# Refining an antibody against an arginine--tRNA ligase

The target is an arginine--tRNA ligase from Eubacteriales, possibly just one domain of this enzyme, which attaches arginine to its tRNA.

Target sequence: MKTPGKVKLFLLTEKEETDLIGMLAAFPEEIRTAALTYDPSRITRYAIDLASCFHKFYNAHRVNCEDHALRDARVVLCNCVRIVIQNALTVLSVTAPERM

Starting antibody Fv: VH: EVQLVESGGGLVQPGGSLRLSCAASGFSVSDYPIHWVRQAPGKGLEWVASIDPDIGFTSYADSVKGRFTISADTSKNTAYLQMNSLRAEDTAVYYCARLPRNLKDDDDDDIKSYWGQGTLVTVSS VL: DIQMTQSPSSLSASVGDRVTITCRASQSIDRYLAWYQQKPGKAPKLLIYSASRLASGVPSRFSGSRSGTDFTLTISSLQPEDFATYYCQQLFMGPYTFGQGTKVEIK

The predicted pose of the binder on its target:
């Protein structure tokens, strides 16, 4: 079992990795902006862009690579993407109007 | 040597269920995504599902979502396709495969494809 | 989902002919396209990966190219063993869809 605090995230230096980290870091501000402007379409666009960014990483780099420290960092990165996409979808479902 | 062997095909009535197995040798299913691809008699190839067990990623064709479940048991080095609510249009030869990836890290094992010989599933009254 | 439109669905050709088969993706898939050959009763065989890279053991008469979302498989001089059905497949993101196939028949 991997302890998140022991994973060497500084090993994530490839372009596709740093792009994905940057996209993940932008999520709290996207939520804030969408809420302030009552514009859930920003969250939809963000989720699509994050998924595309993830696929660019996934197609370029092996997650289950021989370097176990790098592999552990890449697994954390993948899990973070999954969590943020799930949270974005949850926000969209909460903000959807009830219909009769 | 890398081998994939499908099993579990057979005749089943519409609405029935069947579980296909894909036994891998020469590599660990935890290291490479496994795909299921089917081919109806006289028809083209249709991608069905894939699993990357290391990160828990699964993907499904729209035609099978909600009815089929892909899984892997790394201790048996085997992938599975659980097929529920079968329909006549699911009749096909089912292949399991390891498909190519062209990674920046370059690995000769990622640029080859390996296929089983297929297992026939017939859905008929 | 990414749709792969393959054409033609069939063609007739003679030994020695130059054969061209195309696939068009409904959206960008970058270079993540593979070409396969399939003979009756057999599993598919990889010919081209990453749009233009020749798989190991595949004769050099096979080549692949990309222009945007348009992809082409070319057989420069058709041989008797090349009469088969050919498929493209996008490998960018799931669902990892195939084209409809092109049957190459002897004239």
């Amino acid at each position: 079992m991997k302890t998140p605090g022991k994973v060497k995230l500084f090993l994530l230096t490839e372009k596709e990795e740093t792009d994905l980290i940057g996209m993940l870091a932008a999520f709290p501000e996207e939520i804030r902006t969408a809420a302030l402007t009552y514009d859930p379409s920003r969250i939809t666009r963000y989720a699509i862009d994050l998924a595309s960014c993830f696929h660019k990483f996934y197609n370029a780099h092996r997650v289950n690579c021989e370097d176990h420290a790098l592999r552990d960092a890449r697994v954390v990165l993948c899990n973070c993407v999954r969590i943020v996409i799930q949270n974005a979808l949850t926000v969209l479902s909460v903000t959807a109007p009830e219909r009769m | 040597e890398v081998q994939l062997v499908e099993s579990g095909g057979g005749l089943v009535q519409p609405g029935g269920s069947l579980r296909l197995s894909c036994a891998a040798s020469g590599f660990s299913v935890s290291d490479y995504p496994i795909h299921w691809v089917r081919q109806a008699p006289g028809k083209g190839l249709e991608w069905v599902a894939s699993i990357d067990p290391d990160i828990g990623f699964t993907s499904y064709a729209d035609s099978v979502k909600g009815r089929f479940t892909i899984s892997a048991d790394t201790s048996k080095n085997t992938a599975y396709l659980q097929m529920n609510s079968l329909r006549a249009e699911d009749t096909a030869v089912y292949y399991c495969a390891r498909l190519p990836r062209n990674l920046k890290d370059d690995d000769d094992d990622d640029i080859k494809s390996y296929w089983g010989q297929g297992t026939l599933v017939t859905v008929s009254s | 989902d990414i749709q792969m439109t393959q054409s033609p669905s069939s063609l007739s050709a003679s030994v020695g002919d130059r054969v061209t088969i195309t696939c068009r993706a409904s959206q960008s898939i970058d270079r993540y396209l593979a070409w396969y050959q399939q003979k009756p009763g057999k599993a598919p065989k990889l010919l081209i990966y990453s749009a233009s890279r020749l798989a190991s053991g595949v004769p050099s008469r096979f080549s692949g190219s990309r222009s945007g979302t348009d992809f082409t498989l070319t057989i420069s001089s058709l041989q008797p063993e090349d009469f088969a059905t050919y498929y493209c497949q996008q490998l960018f993101m799931g669902p990892y869809t195939f084209g409809q196939g092109t049957k190459v028949e002897i004239k």

The site is mostly helical, running from target Ala51 to Ala60 and into a loop from His61 to Asn64, with Glu16, Cys78 and Arg82 nearby. Residues marked heavy or light belong to the antibody, and numbering is sequential along each chain.

Every structure and binding outcome here is computed, not measured. Each step mutates the parent, meaning the best design so far, and is judged against it.

## Step 1: heavy R101N and light Y32I

Heavy Arg101, in CDR-H3, packs against target Tyr58 and hydrogen-bonds to its backbone, while light Tyr32, in CDR-L1, rests on target Asn59. It seems from the prediction that R101N with Y32I is unfavorable to binding, so the parent stays. The variant cannot be placed reliably on the target. Both side chains shrink, but their effects cannot be separated here.

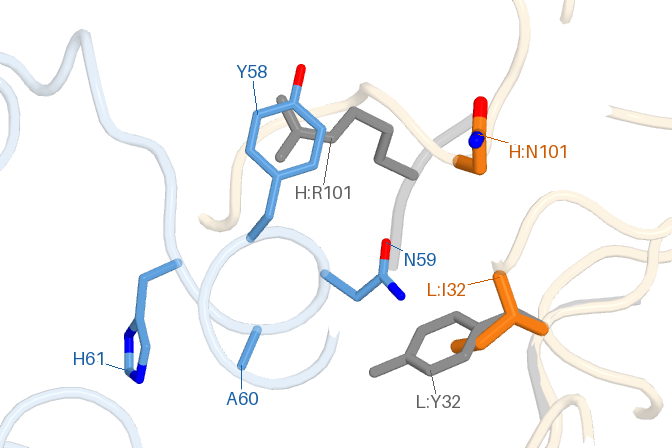
Heavy R101N and light Y32I are overlaid on the parent's pose near target Tyr58 and Asn59, with old side chains gray, new ones orange and target residues blue. Here and below, any dashes link polar atoms that lie close in one sampled model; the text counts only contacts that most of the models share.

## Step 2: heavy D110Y

Heavy Asp110, in CDR-H3, forms a salt bridge with target Arg62. If D110Y were made, predicted binding would improve, and this variant becomes the parent.

Tyr110 both packs against Arg62 and hydrogen-bonds to it. Heavy Asp31 trades its backbone hydrogen bond to Arg62 for a salt bridge, while heavy Asp105 loses its bridge to target Arg74. The gain plausibly comes from giving Arg62 an aromatic face while it still has an acidic partner.

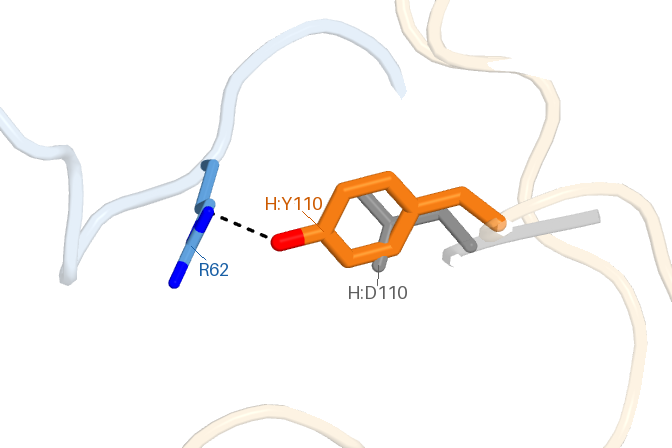
Heavy D110Y is shown with target Arg62.

## Step 3: heavy D54S and F57M

In CDR-H2, heavy Asp54 lies against target Asn64, and heavy Phe57 has no consistent contact in this parent. For D54S with F57M, the model expects binding to rise, and both are carried forward.

Ser54 still touches Asn64, Met57 settles against target Phe54 and Tyr58, and heavy Asp52 gains packing on Tyr58. Flexible methionine may fit this aromatic patch better than a rigid ring, though neither mutation can claim the gain alone.

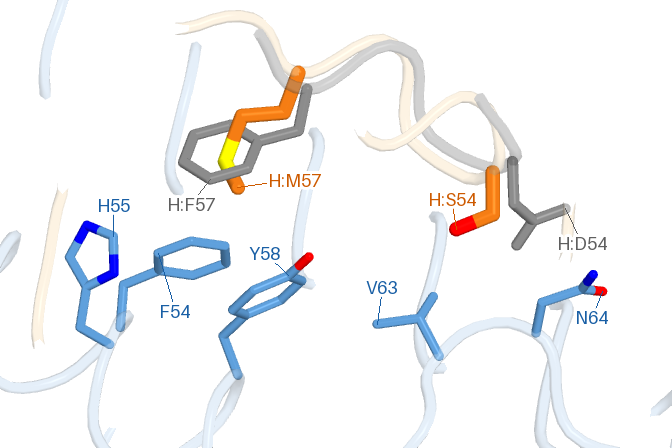
Heavy D54S and F57M are shown with target Phe54, Tyr58 and Asn64.

## Step 4: heavy N102E

Heavy Asn102, in CDR-H3, only grazes target Asn59. Given N102E, the model would expect essentially unaltered binding, and the parent stays. Glu102 is just as peripheral, so its charge probably has little to act on.

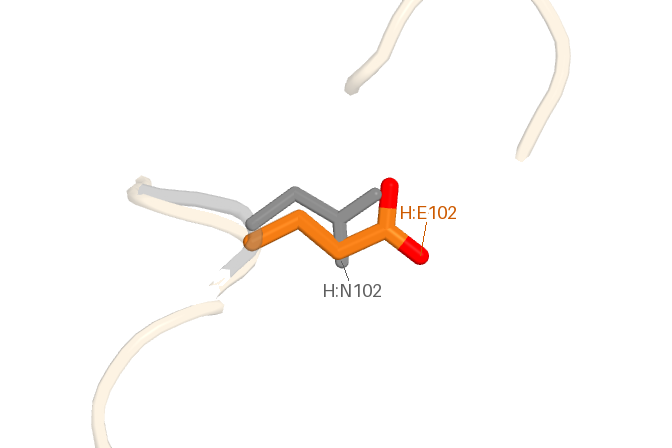
Heavy N102E is shown, with no target residue near enough to draw.

## Step 5: heavy K104I

Heavy Lys104, in CDR-H3, packs against target Glu16, Ala60 and His61, with a salt bridge to Glu16 and a backbone-to-backbone hydrogen bond to Ala60. As far as predicted binding goes, K104I is neutral, and it is not kept.

Ile104 loses Glu16 but retains the other contacts. The salt bridge therefore looks dispensable, perhaps because pairing charges barely repays the cost of pulling them from water.

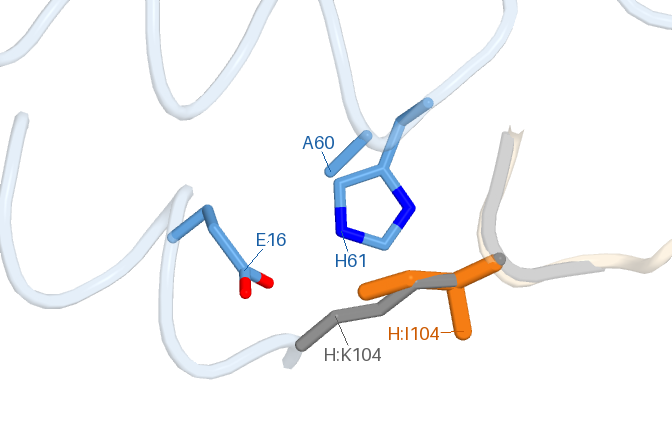
Heavy K104I is shown with target Glu16, Ala60 and His61.

## Step 6: heavy R101N

Heavy Arg101 still packs against target Tyr58 and bonds to its backbone. The computed guess is that R101N alone weakens binding, so arginine stays. Asn101 loses both interactions and merely brushes target Asn59, probably because it is too short to reach Tyr58.

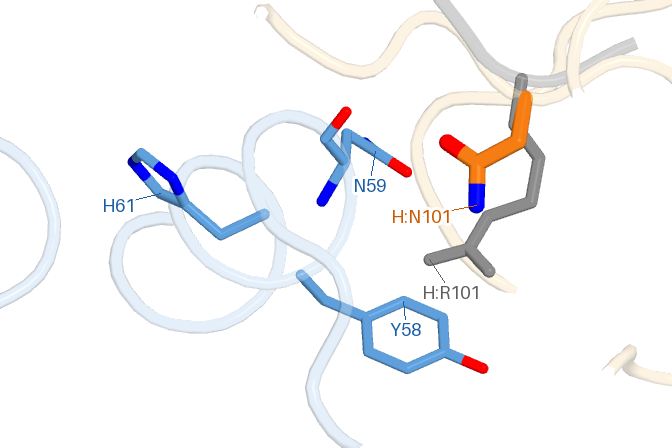
Heavy R101N is shown with target Tyr58 and Asn59.

## Step 7: heavy R101K and Y110H

Heavy Arg101 engages target Tyr58, and heavy Tyr110 packs and hydrogen-bonds with target Arg62. It seems that R101K with Y110H is inconsequential for predicted binding, and the parent stays.

Lys101 preserves both Tyr58 interactions and adds packing on target Asn59. His110 lies against Arg62 without the hydrogen bond. Each likely retains what matters, although opposing effects could be cancelling.

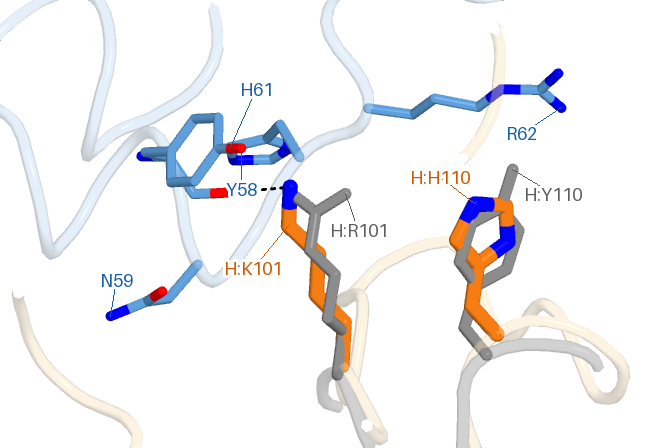
Heavy R101K and Y110H are shown with target Tyr58, Asn59 and Arg62.

## Step 8: light F92I

Light Phe92, in CDR-L3, covers target Ser52, His55 and Lys56, and its backbone hydrogen-bonds to His55 and Asn59. If F92I were made, modelled binding would be about the same, so it is not adopted. Ile92 keeps only the backbone bond to Asn59, suggesting that the ring's packing contributes less than its extent implies.

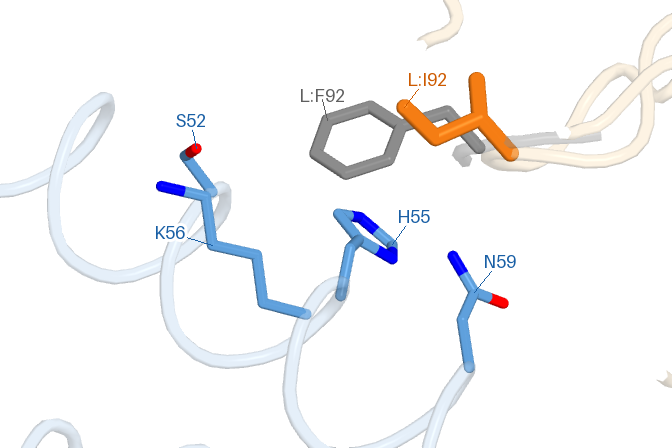
Light F92I is shown with target Ser52, His55, Lys56 and Asn59.

## Step 9: heavy S54Q and light F92W

Heavy Ser54 touches target Asn64, and light Phe92 spans target Ser52, His55 and Lys56. For S54Q with F92W, the model expects binding to fall, and both are dropped.

Gln54 still meets Asn64. Trp92 keeps its packing on His55 and Lys56 and the bond to target Asn59, but loses Ser52 and the bond to His55. Extra bulk at either position could be responsible.

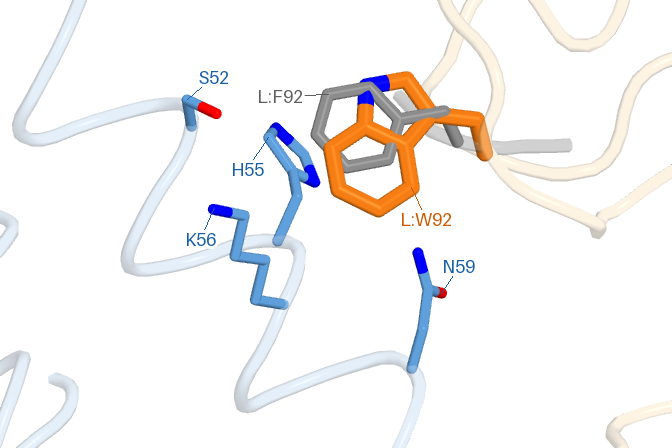
Light F92W is shown with target Ser52, His55, Lys56 and Asn59.

## Step 10: heavy D52E

Heavy Asp52, in CDR-H2, hydrogen-bonds to target Tyr58 and packs against it. Given D52E, the model would expect diminished binding, so the parent stays.

Glu52 makes the same contacts, but neighboring heavy Ile55 loses its packing on Tyr58. The extra methylene may disturb how the loop fits around that ring.

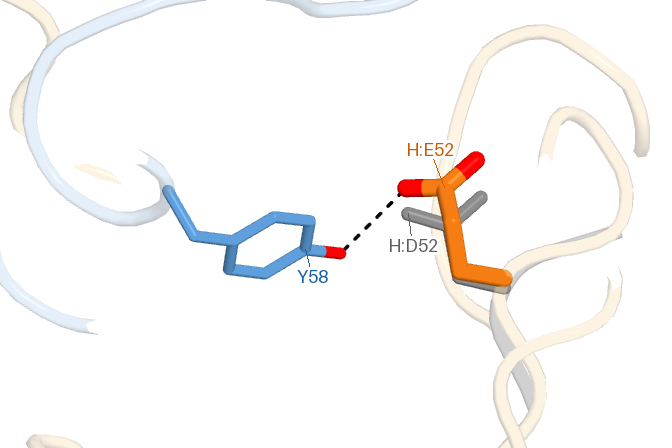
Heavy D52E is shown with target Tyr58.

## Step 11: heavy D52N and K104Y

Heavy Asp52 holds target Tyr58, while heavy Lys104 contacts target Glu16, Ala60 and His61. As far as computed binding goes, D52N with K104Y is detrimental, and neither is kept.

Asn52 retains the hydrogen bond to Tyr58 but not the packing. Tyr104 replaces the Glu16 salt bridge with a hydrogen bond and keeps the other contacts. A poorer fit at Tyr58 would echo step 10, but the bulky tyrosine could also be the cause.

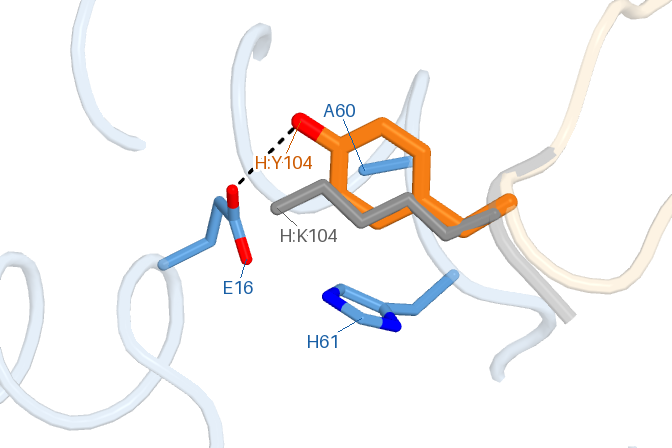
Heavy K104Y is shown with target Glu16, Ala60 and His61.

## Step 12: heavy D105E

Heavy Asp105, in CDR-H3, sits near the like charge of target Glu14. The model's guess is that D105E leaves binding unchanged, and the parent stays.

Glu105 packs and hydrogen-bonds with target His61, bonds to the Arg62 backbone and forms a salt bridge with Arg74. These new contacts bring no predicted gain, for reasons the structure does not reveal.

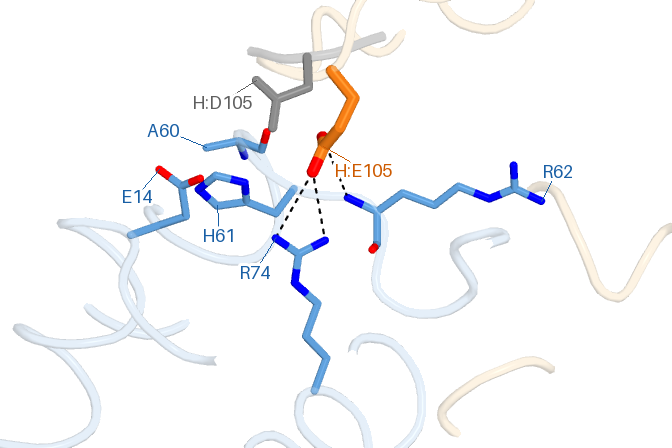
Heavy D105E is shown with target Glu14, His61, Arg62 and Arg74.

## Step 13: heavy R101Y

Heavy Arg101 lies along target Tyr58 and bonds to its backbone. It seems that R101Y is unfavorable to predicted binding, so it is set aside.

Tyr101 reproduces both interactions, yet heavy Lys104 loses its packing on target His61. Taken with the asparagine and lysine variants, this suggests that reach is not enough, and that flexibility or positive charge also matters.

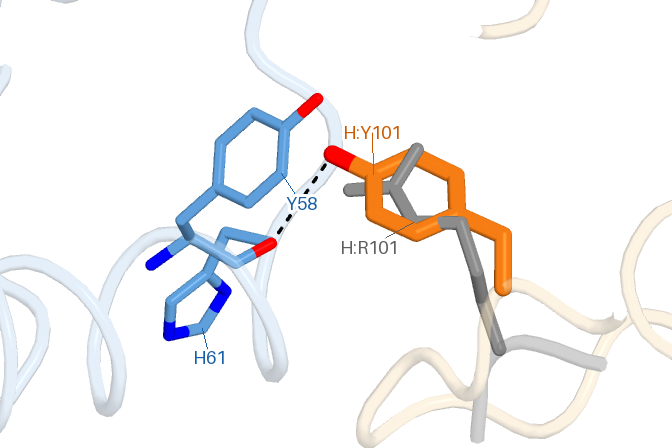
Heavy R101Y is shown with target Tyr58 and His61.

## Step 14: light G94P

Light Gly94, in CDR-L3, has no lasting contact with the target. If G94P were made, binding would be expected to improve, and this variant becomes the parent.

Pro94 packs against target His55, and light Met93 now reaches target Ala51. Proline probably helps by adding nonpolar surface and stiffening the loop.

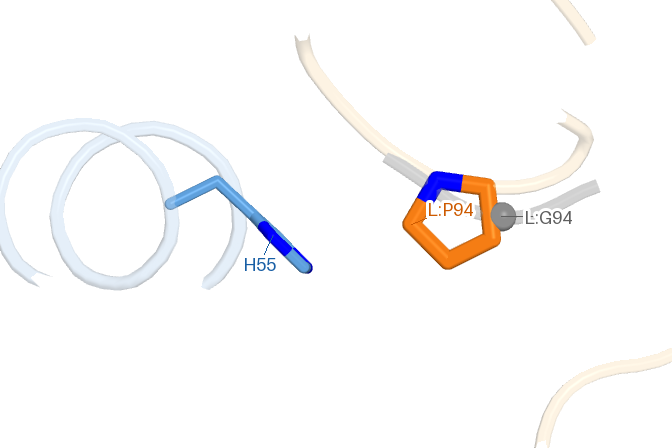
Light G94P is shown with target His55.

## Step 15: heavy Y110W

Heavy Tyr110 packs against target Arg62 and hydrogen-bonds to it. For Y110W, the model expects binding to hold, and tyrosine stays. Like histidine earlier, Trp110 keeps the packing without the bond, suggesting that the ring matters more than the hydroxyl.

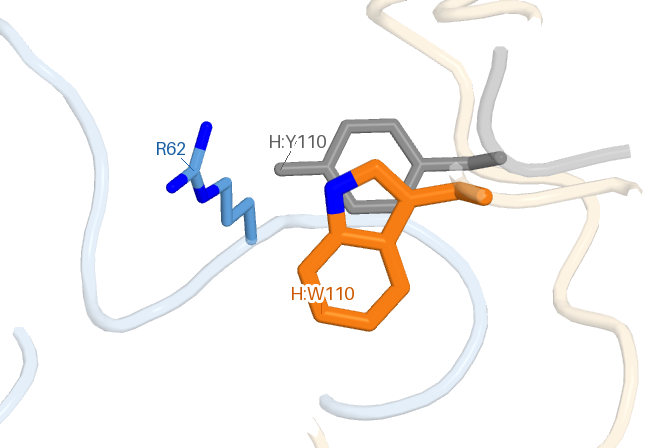
Heavy Y110W is shown with target Arg62.

## Step 16: heavy M57E

Heavy Met57 rests against target Phe54 and Tyr58. Given M57E, the model would expect weaker binding, so the parent stays. Glu57 leaves both rings and only skims target Arg82. A carboxylate likely suits this hydrophobic patch poorly.

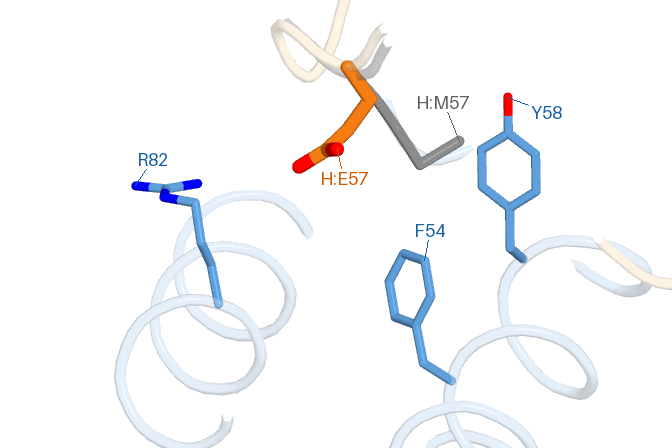
Heavy M57E is shown with target Phe54, Tyr58 and Arg82.

## Step 17: light L91F

Light Leu91, in CDR-L3, makes only glancing contact with target Asn59. As far as predicted binding goes, L91F is detrimental, and it is not kept.

Phe91 gains no contact, while heavy Lys104 loses its packing on target His61. The larger ring may nudge CDR-H3 indirectly.

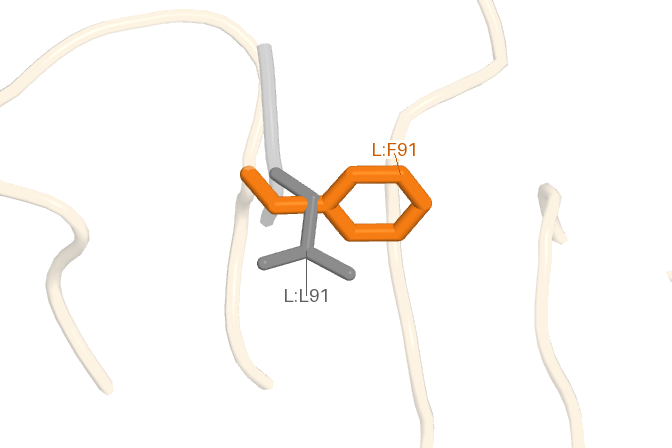
Light L91F is shown, with no target residue near enough to draw.

## What the predictions favor

The best design comes from step 14 and carries heavy D54S, F57M and D110Y with light G94P. It is predicted to bind far better than the start, with moderate confidence in its modelled interface.

Final antibody Fv: VH: EVQLVESGGGLVQPGGSLRLSCAASGFSVSDYPIHWVRQAPGKGLEWVASIDPSIGMTSYADSVKGRFTISADTSKNTAYLQMNSLRAEDTAVYYCARLPRNLKDDDDDYIKSYWGQGTLVTVSS VL: DIQMTQSPSSLSASVGDRVTITCRASQSIDRYLAWYQQKPGKAPKLLIYSASRLASGVPSRFSGSRSGTDFTLTISSLQPEDFATYYCQQLFMPPYTFGQGTKVEIK

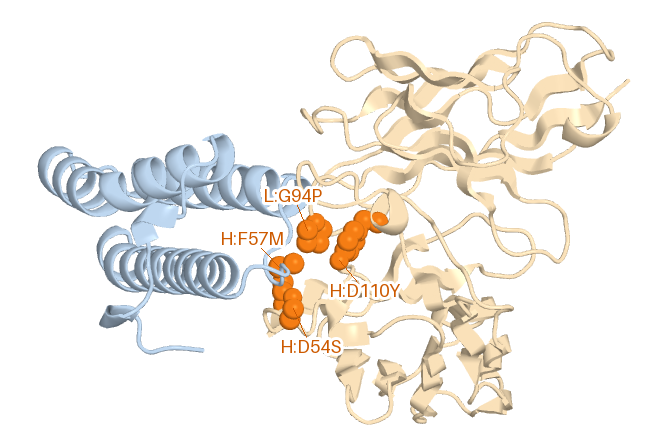
The final complex is shown with the target pale blue, the antibody pale orange and the mutated side chains as orange spheres.

The predictions center on target Tyr58. They favor a short acid at heavy 52, a flexible hydrophobic side chain at heavy 57 that also meets target Phe54, and a long basic one at heavy 101. Target Arg62 is best served by an aromatic ring at heavy 110, with heavy Asp31 supplying the opposite charge. Target His55 suits proline at light 94.

Heavy Ile55 and Leu103 and light Met93 provide further packing, though they are never varied. The backbones of heavy 104 and light 92 bond to target Ala60 and Asn59, and both positions tolerate isoleucine. Glutamate at heavy 102 or 105 makes little predicted difference.

The predictions disfavor asparagine or tyrosine at heavy 101, glutamate at heavy 52 or 57, and phenylalanine at light 91. Light Y32I and F92W and heavy S54Q, D52N and K104Y appear only in losing pairs, so they warrant caution without individual blame.